Antibody Fv mutations against a Corynebacterium XRE family transcriptional regulator

The target is an XRE family transcriptional regulator from Corynebacterium, possibly a single domain of the full protein. The site combines helical surfaces with adjoining loop residues, and the binder is an antibody Fv. All structures and changes in binding come from computation rather than measurement.

Target sequence: MTVNEKRGGDSVSYAVKVKREQMNELRRLTRKNETEMAKTIGVSRGTYRRAMEGENVSAAFIAGASLGFQVPFDSLFYTVETATKQAA

Starting Fv: VH: QVQLVQSGGGLVQPGGSLRVSCAASGFTSSDYFMDWVRQAPGKGFEWVGRSPAKFLGFTTEYAASVRGRFTISRHTSEDLLYLELNTVKTEDTAVYFCARIMIVTSSSGRVLLDLDIWGQGTMVTVSS VL: DIQMTQSPSSVSASVGDRVIITCRASQGINKELAWYQQKPGRAPRLLIYDASTLQSGVPSRFSGRGSGTEFTLTINSLQPEDFATYYCQQNSRRPTTFGGGTKVEIK

Computed backbone of the complex, before any changes:
Amino acid sequence: MTVNEKRGGDSVSYAVKVKREQMNELRRLTRKNETEMAKTIGVSRGTYRRAMEGENVSAAFIAGASLGFQVPFDSLFYTVETATKQAA
Amino acid sequence: QVQLVQSGGGLVQPGGSLRVSCAASGFTSSDYFMDWVRQAPGKGFEWVGRSPAKFLGFTTEYAASVRGRFTISRHTSEDLLYLELNTVKTEDTAVYFCARIMIVTSSSGRVLLDLDIWGQGTMVTVSS
Amino acid sequence: DIQMTQSPSSVSASVGDRVIITCRASQGINKELAWYQQKPGRAPRLLIYDASTLQSGVPSRFSGRGSGTEFTLTINSLQPEDFATYYCQQNSRRPTTFGGGTKVEIK
């Protein structure tokens, strides 16, 4: 009965995730490999890969991508609500 | 044979509307970011807005000076880019250029959006 | 917004002269600067991007240099077709902004 913690709970947190299809399309348009994408963003290749696998991204990742590719936030990222409790 | 050919424009009264068109030939314009840039008489250039490549789902961007008044749109099957100027002011008087973006990676690894192909320009005069 | 200042606003020169045009940015822009040539009534032509890289088809008498806030465009031996107005453009931060231009005129 913890569905309410995401929908009706008072204690939610917010996260930012990568729009994977848009990021992949940008990679193709810029002709970059994974290492070069990470360099443009200013993160490690591993951090880039985890973001593409659905991990939440940091403010530094968001700023680095937006500035490095010169695109608006909404082009590459979306916001989600996250539960205040960890799933077991 | 890659080129951008513009049409439209002309004289419009303050508060009025008009449309400038940009036709691409020799390439598929929907694969490219496309910009509008304007040049007031005797002045330098001012960026107006950016229409992203069709498949990205990216947001069309506008300069603060025109946001809410101008609209950029495309007719992808005919390789046409449009700029609709609404609620125009005398300071909108300029030659309007469409331009294709060349995507380049700088020496620092950042992406640069340079304007490699330009249309011939279309004069818009806002006068009562 | 990053303001771009060009100098001089105009220069009178003869065929064969070396012409140097300066562009200054109000903030550091690394090497993220392009140069354009525009003849009266014509569309601009991209000459140089990333401060120093020549666009395809641009003669080698054009060269660019600089980093940070100071940039130059050099025309090593001015030709009759080089009389035009030249503009710099920063592509480091949105919105992209242009210099006011430098008109190169025949002496």
């Amino acid at each position: 009965m913890t569905v309410n913690e995401k929908r009706g709970g008072d204690s939610v947190s917010y996260a930012v995730k990568v729009k994977r299809e848009q990021m992949n399309e940008l990679r193709r348009l810029t002709r970059k490999n994974e290492t070069e994408m990470a360099k443009t963003i200013g993160v490690s290749r591993g951090t880039y890969r985890r973001a593409m696998e659905g991990e939440n991204v940091s403010a530094a990742f968001i700023a680095g991508a937006s500035l490095g590719f010169q695109v608006p936030f909404d082009s590459l990222f979306y916001t989600v609500e996250t539960a205040t409790k960890q799933a077991a | 044979q890659v080129q951008l050919v513009q049409s439209g424009g002309g004289l419009v009264q303050p508060g009025g509307s008009l449309r400038v068109s940009c036709a691409a030939s020799g390439f598929t314009s929907s694969d490219y970011f496309m910009d509008w840039v304007r040049q007031a008489p005797g002045k330098g250039f001012e960026w107006v807005g950016r229409s992203p490549a069709k498949f990205l789902g990216f947001t069309t961007e506008y300069a603060a000076s025109v946001r809410g008044r101008f609209t950029i749109s495309r007719h992808t099957s005919e390789d046409l880019l449009y700029l609709e100027l609404n609620t125009v002011k005398t300071e909108d008087t300029a030659v309007y250029f469409c331009a294709r973006i060349m995507i380049v990676t700088s020496s620092s690894g950042r992406v640069l959006l340079d304007l490699d192909i330009w249309g011939q320009g279309t004069m818009v005069t806002v006068s009562s | 917004d990053i303001q771009m200042t060009q100098s001089p606003s105009s220069v009178s020169a003869s065929v064969g002269d070396r012409v140097i045009i300066t562009c200054r940015a109000s903030q550091g822009i690394n090497k993220e600067l392009a140069w354009y040539q525009q003849k009266p009534g014509r569309a601009p032509r991209l000459l140089i991007y990333d401060a120093s890289t020549l666009q395809s088809g641009v003669p080698s008498r054009f060269s660019g240099r600089g980093s940070g806030t100071e940039f130059t465009l050099t025309i090593n031996s001015l030709q009759p077709e080089d009389f035009a107005t030249y503009y710099c453009q920063q592509n480091s931060r949105r919105p992209t902004t242009f210099g006011g231009g430098t008109k190169v005129e025949i002496k």

Binder residues carry the prefix H: (heavy chain) or L: (light chain), and target residues have none. Numbering is sequential along each chain. At the start, CDR-H2 lies against Gln22, Glu25, Val71, Ser75 and Leu76. CDR-H3 reaches Thr30, Lys32, Thr40 and the stretch from Leu67 to Gln70, while CDR-L3 meets Gln70, Val71 and Pro72.

1. H:Phe58Asn replaces a CDR-H2 ring that rests against Gln22, Val71, Ser75 and Leu76. Against the target, the mutant is predicted to perform on a par with the starting design, which is retained. The asparagine finds no lasting contact, but H:Phe33 now meets Val71 and H:Leu56 shifts from Glu25 to Gln22. These adjustments may compensate for the missing ring.

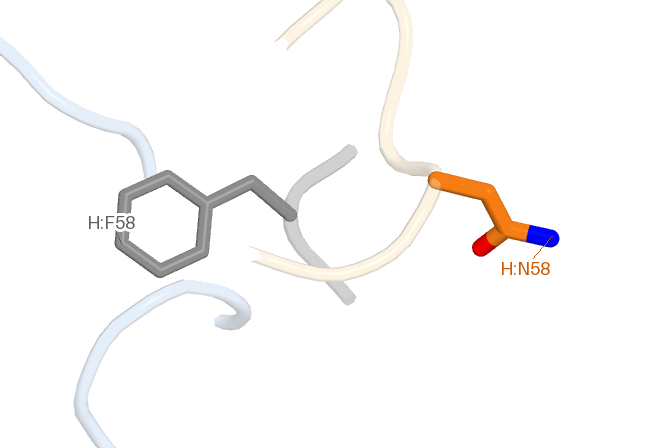
H:Phe58Asn, with the old binder overlaid on the new pose, the old side chain gray and the new one orange; target residues, blue in close-ups, are too distant to appear here. Each close-up shows one of several predicted models, with close polar atoms joined by dashes; the description keeps to bonds found in a majority of the models.

2. H:Thr105Glu alters a CDR-H3 residue that hydrogen bonds to Lys32. With the starting design as the baseline, predicted affinity stays level, and the mutation is not kept. The glutamate forms a salt bridge with Lys32. The cost of drawing two charges out of water may cancel their attraction.

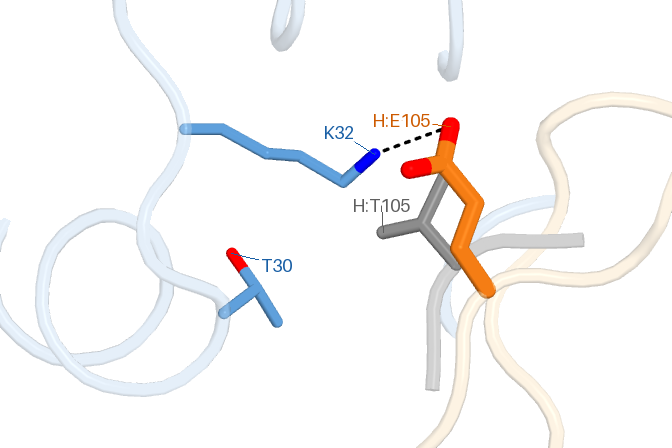
H:Thr105Glu with target Thr30 and Lys32.

3. H:Phe58Thr puts a small, branched side chain in place of the ring contacting Gln22, Val71, Ser75 and Leu76. Compared with the starting design, it produces equivalent modelled binding and is set aside. Like asparagine, threonine holds no contact, and H:Phe33 again meets Val71. The ring appears dispensable despite its broad footprint.

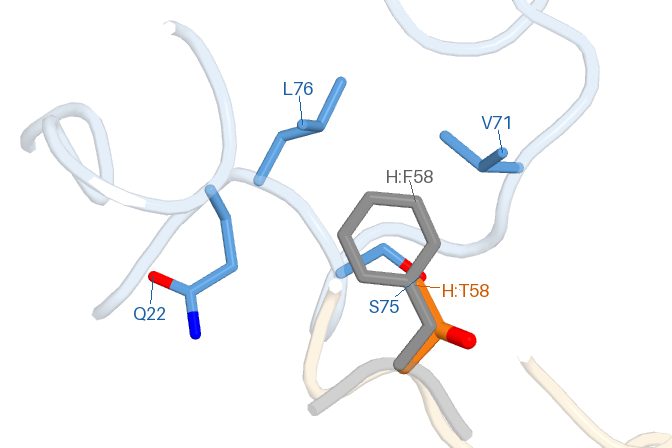
H:Phe58Thr with target Gln22, Val71, Ser75 and Leu76.

4. H:Leu112Arg changes a CDR-H3 residue that only grazes Gln70. It leaves the Fv an equally good binder in the prediction, so leucine stays. The arginine lies along Gln70 and hydrogen bonds to the Leu67 backbone. Gln70 gains a hydrogen bond to the L:Ser92 backbone but loses those to H:Val111 and L:Asn91, suggesting an even exchange.

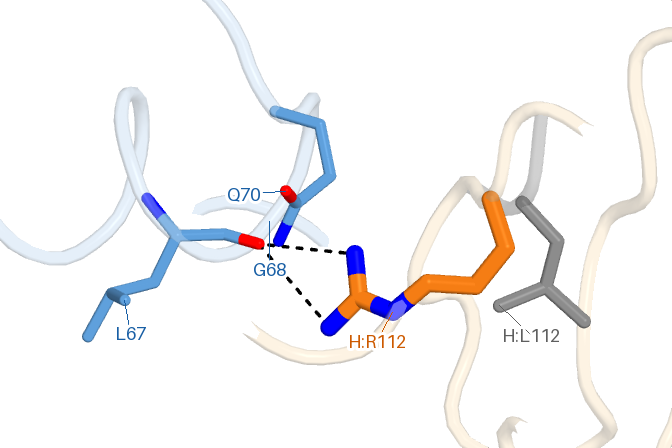
H:Leu112Arg with target Leu67, Gly68 and Gln70.

5. H:Asp31Phe replaces a CDR-H1 acid in marginal contact with Leu29. The predicted result is worse binding than the starting design, and the mutation is dropped. The phenylalanine comes into no fuller contact with Leu29, so the contacts do not explain the decline.

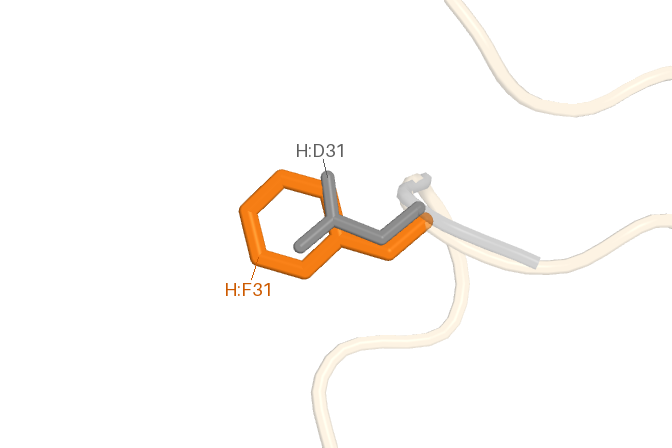
H:Asp31Phe, with no target residue near enough to be drawn.

6. H:Arg110Gln removes the charge from a CDR-H3 residue that hydrogen bonds to the Leu67 backbone. The glutamine form is predicted to perform as well as the starting design and is not adopted. It keeps the bond and also touches Gly68. A neutral hydrogen bond donor seems sufficient here.

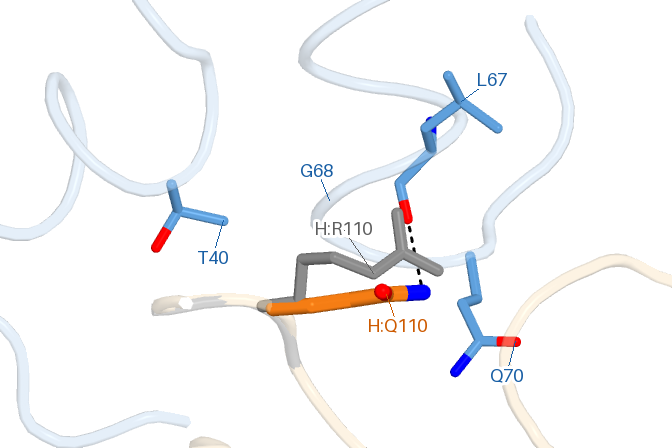
H:Arg110Gln with target Thr40, Leu67, Gly68 and Gln70.

7. H:Pro52Leu changes a CDR-H2 residue with no persistent target contact. Relative to the starting design, it raises predicted affinity, and the mutant becomes the best design so far. The leucine settles against Val71 and Pro72, while H:Phe33 reaches Val71 and H:Phe55 reaches Leu26. H:Leu56 moves from Glu25 to Gln22, and H:Phe58 releases Gln22 and Ser75. Covering the nonpolar Val71 and Pro72 surface probably supplies the gain, although removing proline may also let the loop adjust.

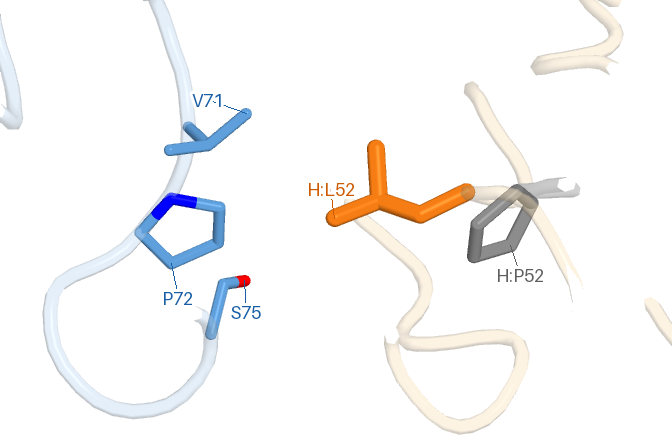
H:Pro52Leu with target Val71, Pro72 and Ser75.

8. H:Leu56His replaces a CDR-H2 side chain that now contacts Gln22 and Ser75. Compared with the best design so far, it produces equivalent computed binding and is not kept. The histidine hydrogen bonds to the Gln22 backbone and rests against Gln22 and Glu25. H:Phe55 moves from Leu26 and Leu29 toward Glu21 and Gln22, H:Thr59 reaches Pro72, and H:Thr105 loses its bond to Lys32. Gains and losses appear to balance.

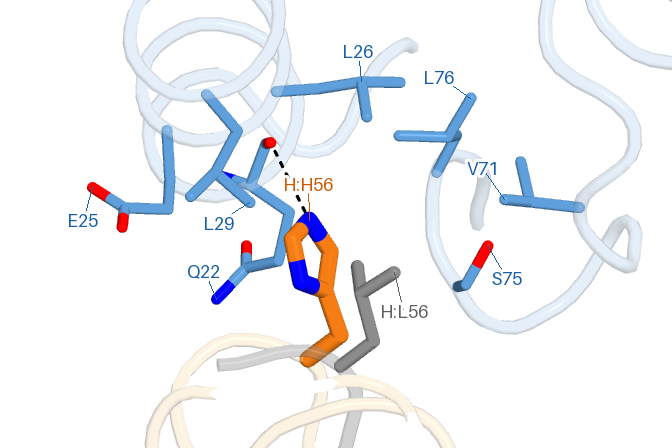
H:Leu56His with target Gln22, Glu25, Leu26, Leu29, Val71, Ser75 and Leu76.

9. H:Leu113Tyr enlarges a CDR-H3 residue lying against Gln70. It leaves the Fv a stronger predicted binder and is carried forward with H:Pro52Leu. The tyrosine contacts both Phe69 and Gln70 and hydrogen bonds to the Phe69 backbone. H:Val111 also gains Thr30, and the H:Ser107 backbone bonds to Lys39. Tyrosine probably suits this spot because it offers both a flat packing surface and a hydroxyl for an exposed backbone group.

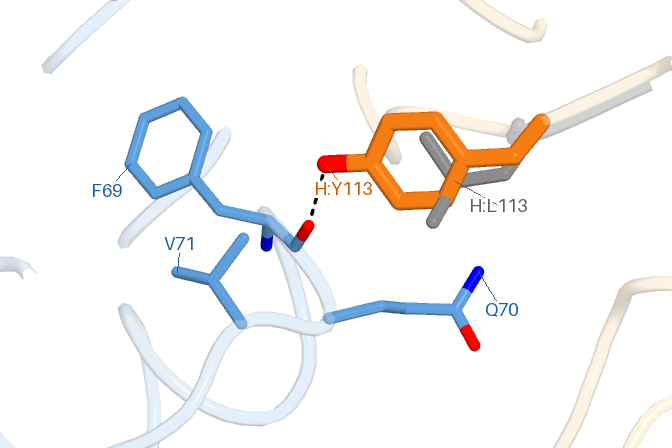
H:Leu113Tyr with target Phe69, Gln70 and Val71.

10. H:Leu112Pro puts proline next to the new tyrosine, where leucine has only slight contact with Gln70. The prediction is worse than for the best design so far, and leucine is retained. Proline likewise just brushes Gln70, and H:Arg110 gains contact with Leu67. Neither accounts for the loss, which might reflect proline's constraint on the CDR-H3 backbone.

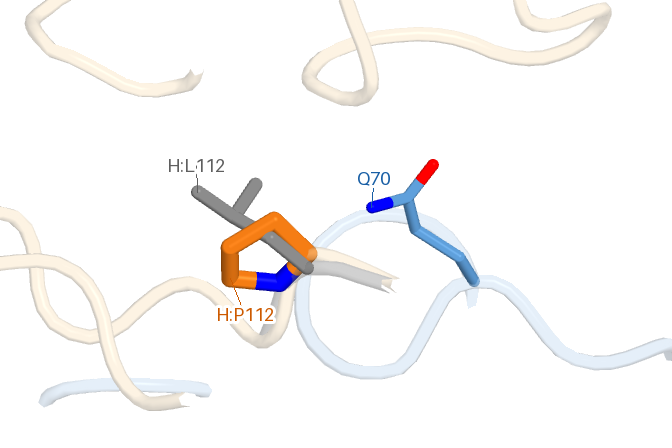
H:Leu112Pro with target Gln70.

11. H:Tyr113Arg replaces the ring that contacts Phe69 and Gln70 and bonds to the Phe69 backbone. The arginine form is predicted to perform far worse than the best design so far and is discarded. It preserves the hydrogen bond and the Gln70 contact but no longer packs against Phe69. L:Arg94 loses its packing with Gln70 and Val71, and H:Ser107 its bond to Lys39. Since both leucine and arginine miss the Phe69 packing, the ring likely matters more than the hydrogen bond alone. The added charge may also be unwelcome.

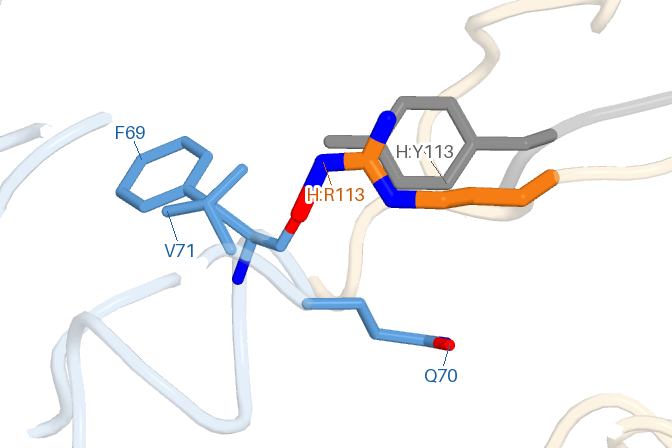
H:Tyr113Arg with target Phe69, Gln70 and Val71.

12. H:Ser107Asn alters a CDR-H3 residue whose backbone hydrogen bonds to Lys39. Predicted affinity remains at the level of the best design so far, and serine stays. The same bond persists, probably because it does not depend on the side chain.

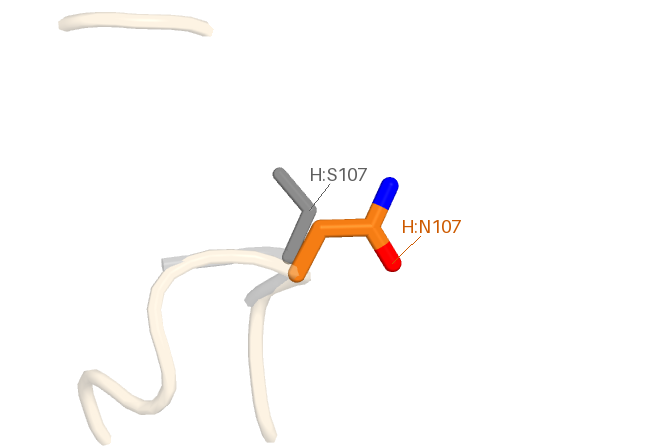
H:Ser107Asn, with no target residue near enough to be drawn.

13. H:Phe33Tyr adds a hydroxyl to the CDR-H1 ring that rests on Val71. Compared with the best design so far, it produces much looser modelled binding and is rejected. The tyrosine only skims Leu26 and Val71, and H:Phe55 loses Leu26. The hydroxyl finds no hydrogen bond partner on the target, and it plausibly crowds a nonpolar patch that accommodates the plain ring.

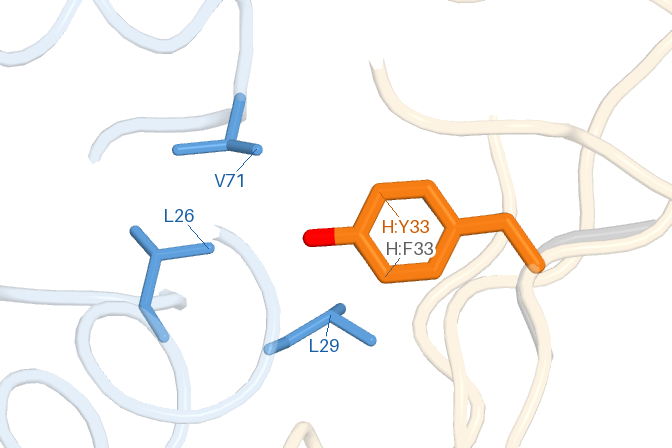
H:Phe33Tyr with target Leu26, Leu29 and Val71.

14. H:Leu112Gln places a neutral polar side chain where leucine grazes Gln70. It leaves the Fv a weaker predicted binder than the best design so far and is not kept. The contacts are unchanged and offer no explanation. Leucine may help shape the loop. Arginine, tolerated in an earlier background, made target contacts that neither glutamine nor proline supplies.

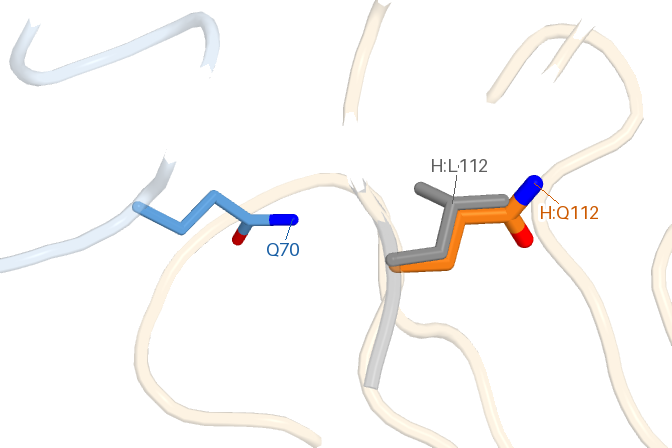
H:Leu112Gln with target Gln70.

15. H:Gly109Ala adds a methyl group to a CDR-H3 residue whose backbone bonds to Lys32 and Thr40. The prediction shows no real difference from the best design so far, so glycine stays. Alanine retains both bonds and touches Lys39, while H:Ser107 loses its bond to Lys39 and H:Ile103 loses Leu29. The methyl seems to fit without net benefit.

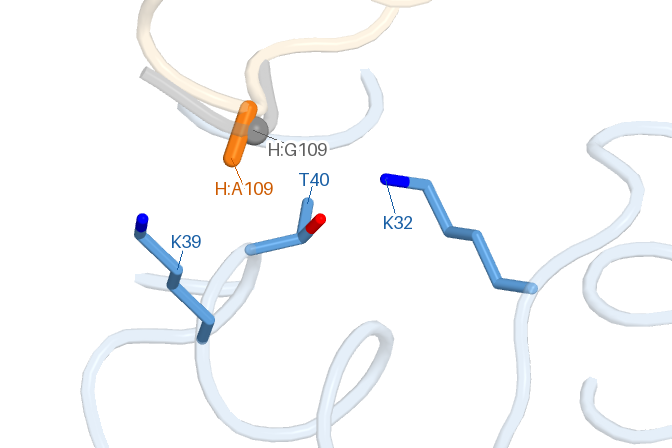
H:Gly109Ala with target Lys32, Lys39 and Thr40.

16. H:Phe55Lys replaces a CDR-H2 ring lying against Glu25, Leu26 and Leu29. The lysine form is predicted to outperform the best design so far and takes its place. Lysine contacts only Glu25. H:Phe33 shifts from Val71 to Leu29, the H:Leu56 backbone bonds to Gln22, and H:Thr59 reaches Pro72, while H:Leu56 releases Ser75 and H:Ser107 releases Lys39. A positive charge beside Glu25 may be favorable even though no salt bridge is seen, and the repacking may contribute.

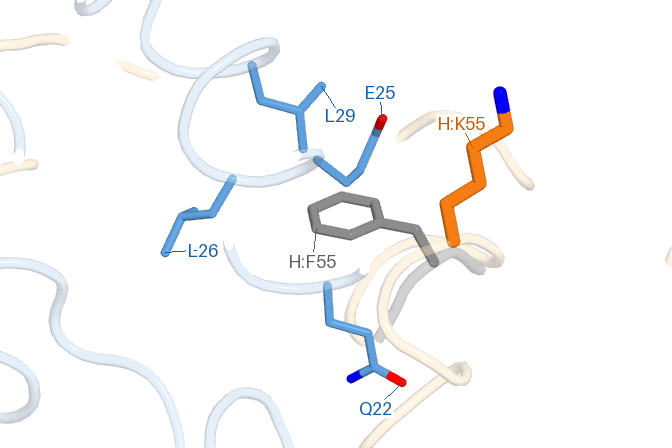
H:Phe55Lys with target Gln22, Glu25, Leu26 and Leu29.

17. H:Gly57His adds a side chain at a CDR-H2 position that scarcely reaches Gln22. With the best design so far as the baseline, predicted affinity is about the same, and the mutation is not adopted. Histidine rests against Gln22 and hydrogen bonds to it, but H:Leu56 loses its own bond to Gln22 and H:Leu52 loses Pro72. The new contacts appear merely to replace existing ones.

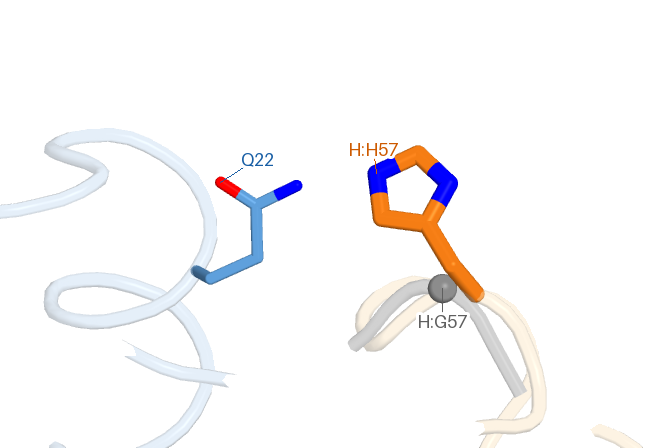
H:Gly57His with target Gln22.

The best design overall is H:Pro52Leu + H:Phe55Lys + H:Leu113Tyr. It is predicted to bind far better than the starting Fv, and its interface is modelled with confidence.

Final Fv: VH: QVQLVQSGGGLVQPGGSLRVSCAASGFTSSDYFMDWVRQAPGKGFEWVGRSLAKKLGFTTEYAASVRGRFTISRHTSEDLLYLELNTVKTEDTAVYFCARIMIVTSSSGRVLYDLDIWGQGTMVTVSS VL: DIQMTQSPSSVSASVGDRVIITCRASQGINKELAWYQQKPGRAPRLLIYDASTLQSGVPSRFSGRGSGTEFTLTINSLQPEDFATYYCQQNSRRPTTFGGGTKVEIK

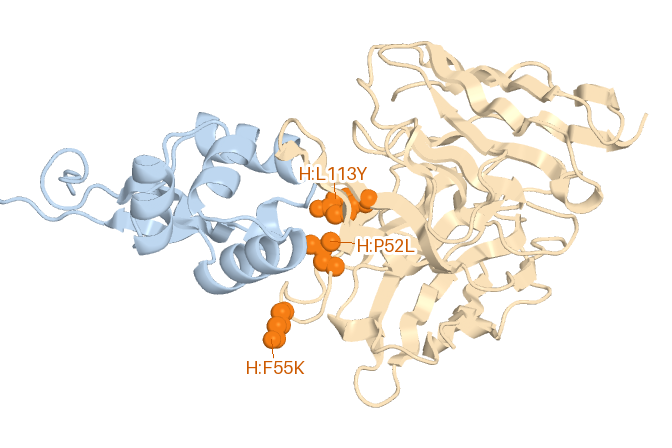
The final complex, with the target pale blue, the binder pale orange and the side chains that differ from the start as orange spheres.

The predictions favor a binder anchored on the target stretch from Leu67 to Pro72. H:Arg110 and H:Val111 hydrogen bond to its backbone, with glutamine an adequate substitute for the arginine, and L:Asn91 and L:Arg94 engage Gln70 and Val71. The preferred side chains are leucine at H:52 to cover Val71 and Pro72, and tyrosine at H:113 to pack against Phe69 and bond to its backbone. On the neighboring helix, the predictions favor a plain phenylalanine at H:33 against Leu29 and a lysine at H:55 beside Glu25.

They disfavor a hydroxyl on the H:33 ring, arginine at H:113, phenylalanine at H:31, and proline or glutamine at H:112, although the last two positions hardly touch the target. The ring at H:58 appears optional in the starting design. New polar contacts from H:56, H:57, H:105 or H:112 bring no predicted gain, often coinciding with the loss of others, so an added bond is best judged by what happens across the whole interface.